A histidine on a surface helix marks this site on ribosomal RNA small subunit methyltransferase D from Gammaproteobacteria, the target of a 66-residue minibinder. All structures and mutation effects here are computed, not measured.

Target sequence: MKRETCKHKSTAGIRIIGGSLKRSKIEVLNRVGLRPTPNRVRETLFNWLMPFIPGASILDCFAGSGALGLEALSRGAFTCTFVEQDPQIAKHIESNIERFELHTHANLLANDVFEIPDEVVIHADIIFADPPFHYGISQKFLTWVKDKVHQDSRLVIECGKHETLNLEGFEIIKELKTGIDSLHLLRPIS

Starting binder: MSDFELLAMRVAADKDTGEKAVMFLFDNGTVKFYLSETKEMLTYPEEEVDMTEDDGIIIFRPKDRR

The two are predicted to dock like this:
């Protein structure tokens, strides 16, 4: 029976797909505007990243549920820095870090991503950017990050399906288009 | 350009306050700590900071504190 005054937990479809935490449930805040990457998309993404994950430093710039960063850690990334501006959402990410016993491998910055130290970006081997699809945030992020990454980094950026990004300084390695968005795997042009 | 000197990034905490931090180690012997709540970067020569490792977390205390 459906209850209109009591929201169910919405996390049934959010599980770690592979690695040491395979099938573990990611607890997420059930709020309007939290939209975790679908399992199928996440699986495809991590197939692309497989050669780069072992020992990598991860930066999850618009962490939300933390699913991308948590998946990377499960698959053998060395560290992940999660960035999430909403303090309530950030607290839930921190709770999941604790539950998975990842506290020695994870940093949480409750920051506006554009205000994090450049050192965090420079250190990152793999950067996830899944911003909200409005107000041009994907393009703002791409412009902001291009002068901060090291030459061997990989950038995963999502944008709206009809959004055209200026990729100056980057080249596309992989691309996946869905019904509503595009996912790009980029590397810096040396 | 070619002056990238960052050797490591670690999970850290301030010994006196318990504040979580990100530690950055540079090849010139500089260490930096970004304080996660205060949002301030502390910079020291490595030898001016007491550091121990507890369960994989760097516990730090600058020597100039009293």

Initially, binder L6 and M9 rest against that histidine, H123. Binder V11 and I57 meet target T104, while binder F24 and Y34 cover target L109, P117, E119 and V120. Each round mutates the baseline, meaning the best binder so far.

## Round 1

Q: Are L6V, V11R and K32M together predicted to raise affinity?

A: No, predicted affinity falls sharply. In the baseline, L6 touches target H123, V11 touches target T104, and K32 forms a salt bridge with target E119. The variant cannot be placed reliably. Losing the charge pair or crowding the valine's site could be responsible.

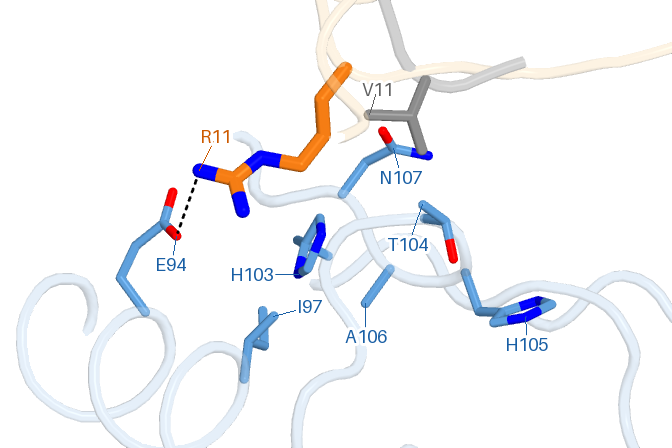
V11R near target T104, H105 and A106, with the old side chain gray, the new one orange and target residues blue. In every panel, a dashed line is a polar contact in that particular model; the discussion ignores those that don't recur across predictions.

## Round 2

Q: Where does the F24I, Y34W, D55H variant stand in predicted binding?

A: Behind the baseline, with no dependable pose. F24 had covered target E119 and V120, Y34 had lain against target L109 and P117 while hydrogen-bonding to N111, and D55 had only grazed the target. Reshaping both aromatics, and losing the tyrosine hydroxyl, may spoil the fit.

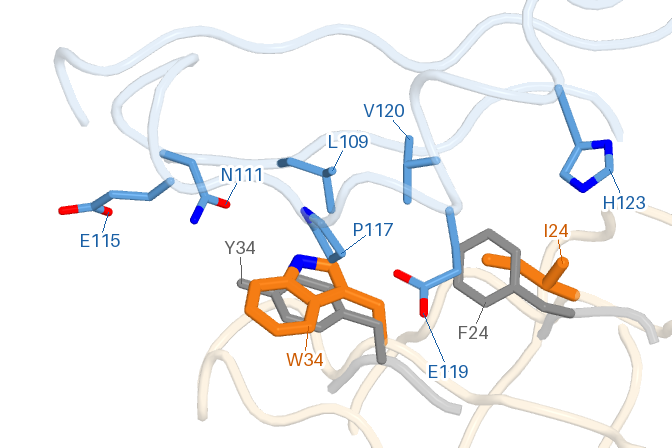
Y34W and F24I beside target L109, N111, P117, E119 and V120.

## Round 3

Q: Should I expect F26E to leave binding intact, or change it?

A: Expect a change for the better, so F26E joins the baseline. Phenylalanine brushed target E119, and glutamate brushes both E119 and H123. Binder M9 also gains a backbone hydrogen bond to target T79 and contacts with V120 and A124. A polar residue may suit this rim better, letting the binder settle closer.

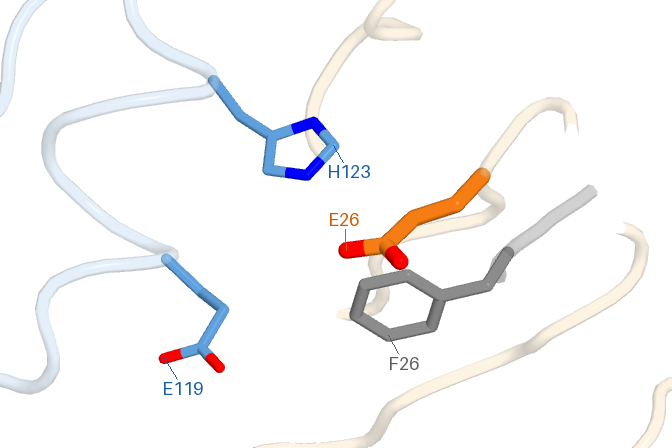
F26E beside target E119 and H123.

## Round 4

Q: Is V11W with V22N a neutral change for predicted binding?

A: No, it is strongly detrimental. W11 reaches beyond valine's contacts to target T79 and N107 and hydrogen-bonds to the T104 backbone. N22 trades packing against target N107 and L109 for a hydrogen bond to N107. The binder shifts and its M9 loses the newly gained contacts, suggesting that extra bulk or lost nonpolar packing unseats it.

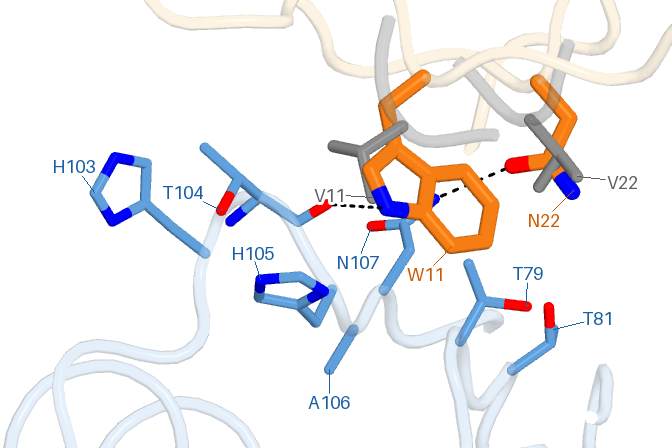
V11W and V22N near target T79, T104 and N107.

## Round 5

Q: Would dropping the A8R, K20R, S36I variant mean missing a better binder?

A: Yes, it is predicted to bind better and becomes the baseline. R20 forms a salt bridge with target E94, where lysine had no stable partner. I36 rests on target N107 and L109, a region serine only skimmed. These gains plausibly outweigh position 8 leaving target F78 and binder K39 releasing target A110 and N111.

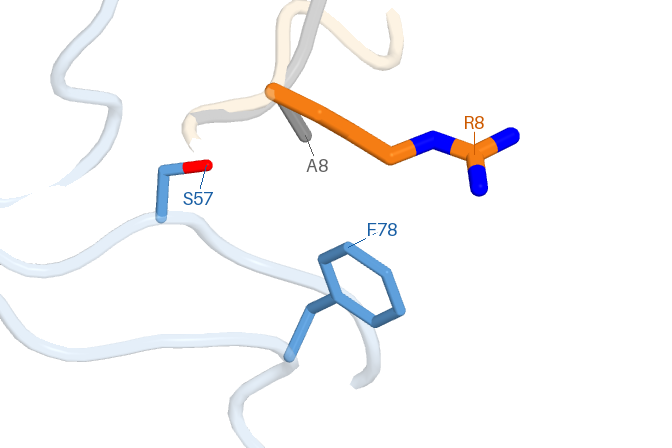
A8R near target S57 and F78.

## Round 6

Q: Are V11S and L35D a gain-of-affinity pair?

A: No, modelled affinity drops steeply. S11 hydrogen-bonds to target N107 but gives up valine's packing against T104, H105 and A106. Binder M9 loses its backbone bonds to target S57 and T79. Position 35 has no lasting contact either way, though aspartate could destabilize its strand.

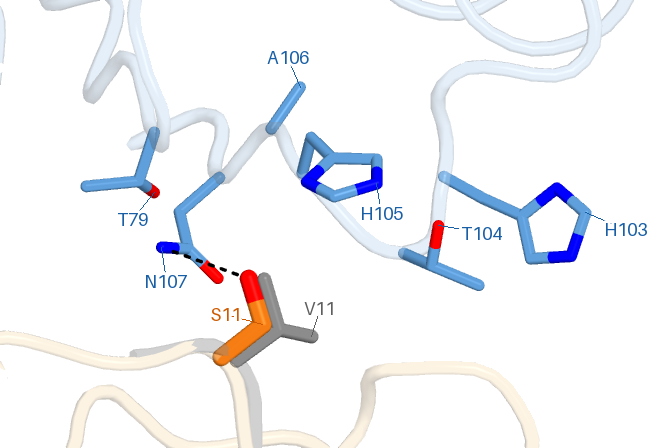
V11S beside target T104, H105, A106 and N107.

## Round 7

Q: How does the L7R, K15A, A21Y variant compare in predicted binding?

A: About level, so the baseline stays. R7 only skims target S57, H123 and H150, position 15 still has no steady partner, and position 21 still grazes target N107. Binder I36 loses its contact with target N107, but little else changes.

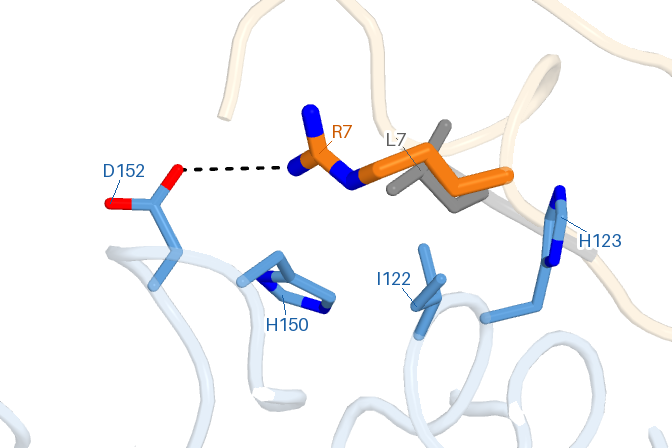
L7R near target H123, H150 and D152.

## Round 8

Q: Should I expect V11T and F24S to preserve binding, or alter it?

A: Expect it to weaken. T11 keeps valine's contacts and adds a hydrogen bond to the target T104 backbone. S24 retains target H123 but loses E119 and V120, and binder M9 loses its bond to target T79. The missing ring is a plausible cause, though threonine may contribute.

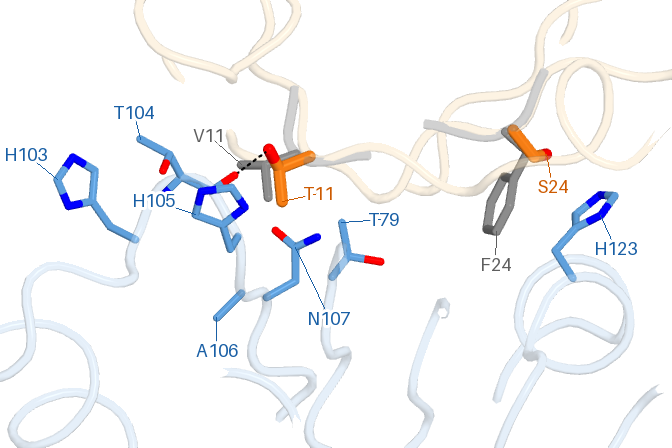
V11T and F24S with target T104, H105, A106 and H123.

## Round 9

Q: Is E5R neutral as far as predicted binding goes?

A: Yes, roughly neutral, and it is not carried forward. Neither side chain at this loop position holds a target contact, which probably explains why reversing the charge matters so little.

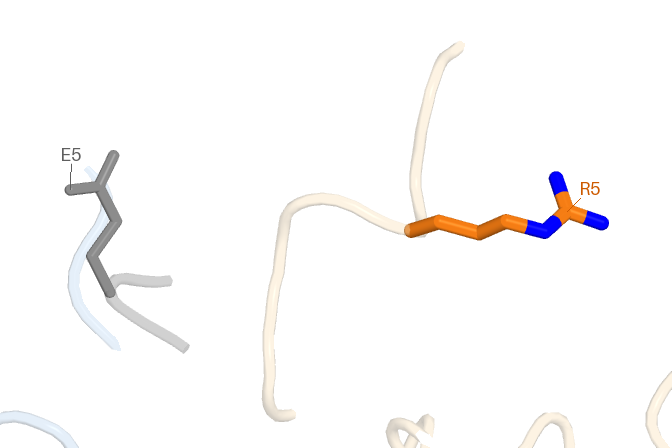
E5R, with the old binder laid onto the new pose and no target residue close enough to draw.

## Round 10

Q: If I drop L7R with R10W from the panel, do I miss a better binder?

A: Yes, predicted binding improves, and both enter the baseline. Where leucine grazed target H123, R7 now bonds to it through its backbone, lies against target H150 and forms a salt bridge with D152. W10 keeps arginine's contact with target F78, and binder K39 regains its bond to target A110. L7R came without a gain in round 7, so its value may depend on the accompanying mutations.

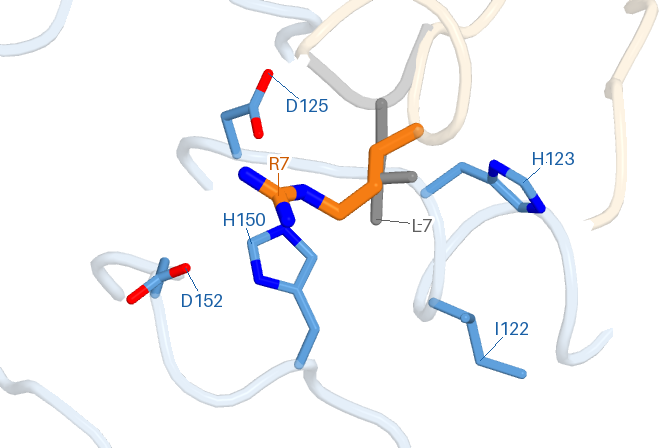
L7R beside target H123, D125, H150 and D152.

## Round 11

Q: Do M9Y and I57L increase computed affinity?

A: No, they reduce it. Y9 keeps methionine's packing partners and hydrogen-bonds to the target V120 backbone, but its own backbone releases target T79. L57 touches target T104 as isoleucine did. The rigid ring may fit less comfortably than flexible methionine.

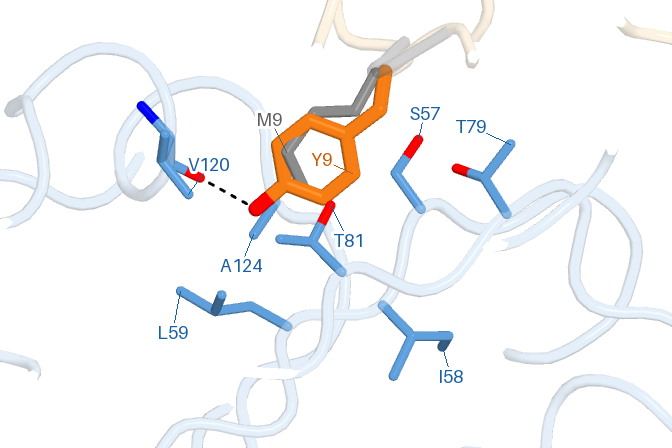
M9Y among target S57, T79, T81, V120 and A124.

## Round 12

Q: Where do R8D, V11T and E26N together leave predicted binding?

A: Behind the baseline. Position 8 moves from target F78 to H123, and N26 lacks glutamate's hydrogen bond to that histidine. T11 again bonds to target T104, but binder M9 loses both backbone bonds and binder R7 leaves target H150. The losses around this loop appear to outweigh the gains.

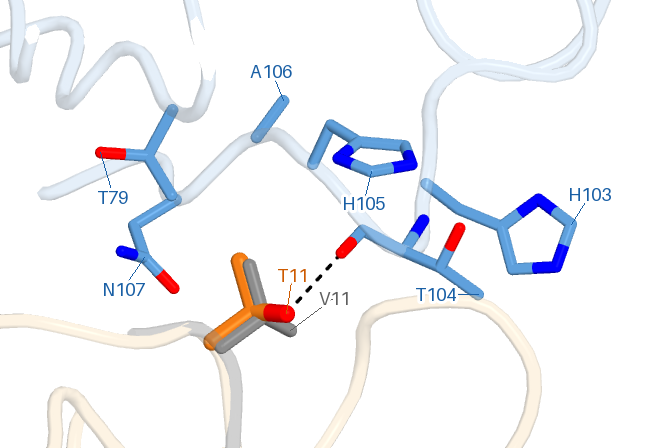
V11T beside target T104, H105, A106 and N107.

## Round 13

Q: Is I36K expected to leave binding intact, or change it?

A: Change it, and much for the worse in the prediction. Isoleucine had rested against target N107 and L109, whereas the lysine variant finds no reliable placement. This lone mutation suggests that a long, charged side chain is poorly suited beside the target's nonpolar L109.

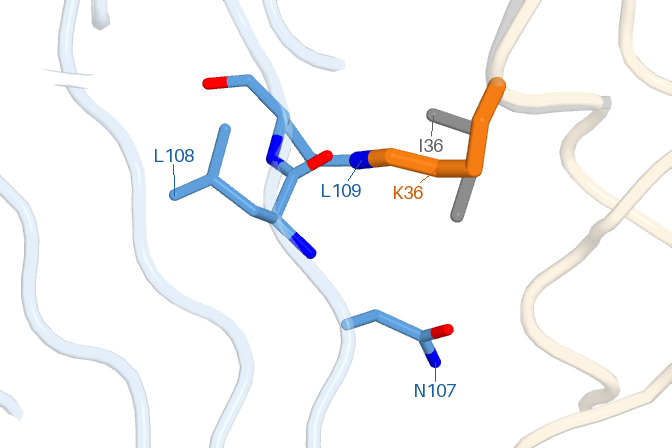
I36K near target N107, L108 and L109, with the variant laid onto the earlier design's pose.

## Round 14

Q: Are R7T, M9Q and R20Q neutral as a set?

A: Yes, predicted binding is about the same, and the baseline stays. T7 gives up the salt bridge to target D152 but hydrogen-bonds to S57 and D125. Q9 keeps both backbone bonds and exchanges some packing for hydrogen bonds to target T81, V120 and H123. Q20 bonds to target A106 and N107 instead of H103 and A106. The new polar contacts seem to offset the losses.

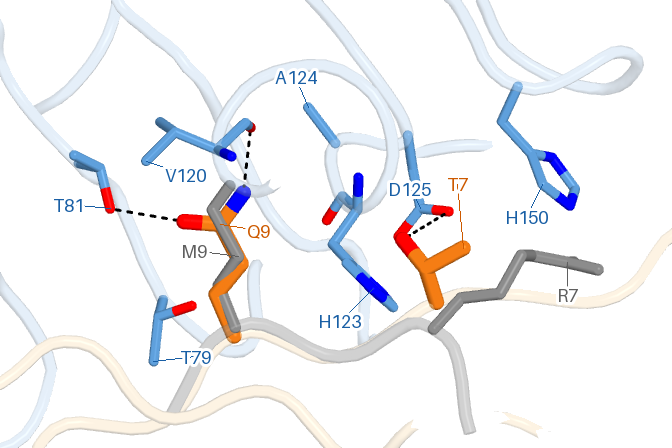
M9Q and R7T among target T81, V120, H123, D125 and H150.

## Round 15

Q: I'm tempted to drop M9F with W10Q. Would I miss a better binder?

A: No, drop it, as predicted binding declines greatly. F9 loses the backbone bonds to target S57 and T79 and the packing against T81 and V120. Q10 still touches target F78, but binder R8 no longer does. As with tyrosine, a ring at position 9 may displace the loop, although W10Q could share the blame.

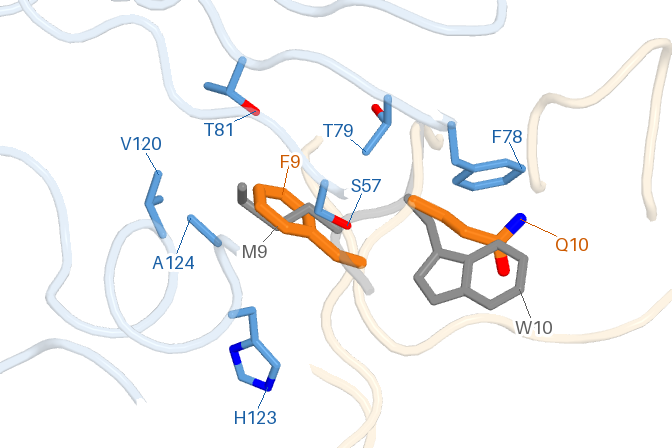
M9F and W10Q near target S57, F78, T79 and H123.

## The resulting design

The best design comes from round 10 and carries L7R, A8R, R10W, K20R, F26E and S36I. It is predicted to bind far better than the start, with a confidently modelled interface.

Final binder: MSDFELRRMWVAADKDTGERAVMFLEDNGTVKFYLIETKEMLTYPEEEVDMTEDDGIIIFRPKDRR

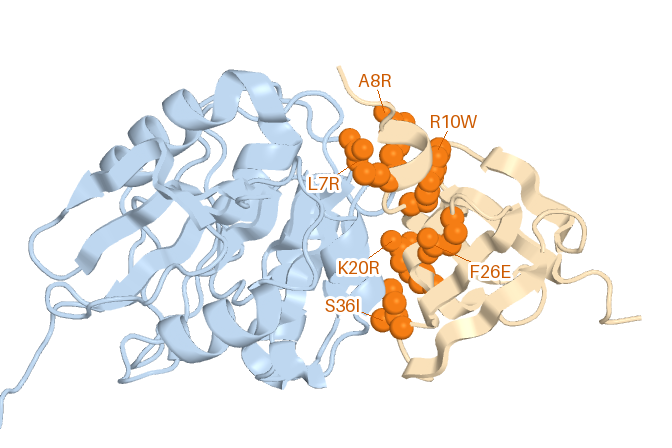
The final complex, with the target pale blue, the binder pale orange and side chains that differ from the start as orange spheres.

The predictions favor a binder loop whose backbone hydrogen-bonds to target S57, T79 and H123. Position 9 suits a flexible, unbranched side chain such as methionine, with glutamine tolerated in one combination. Around it, the best design pairs binder R7 with target D152, binder R8 and W10 with target F78, and binder E26 with target H123.

Elsewhere, they favor mostly nonpolar packing: binder V11 against target T104 to A106, binder F24 over target V120, and binder V22, Y34 and I36 along target N107 and L109. Binder K32 supplies a counter-charge to target E119.

The clearest thing to avoid is lysine at binder position 36. Rings at 9 and the replacements tried for V11 and F24 also consistently lower predicted binding, though always alongside other mutations. Extra hydrogen bonds do not appear to pay when the backbone at position 9 loses its hold on the target.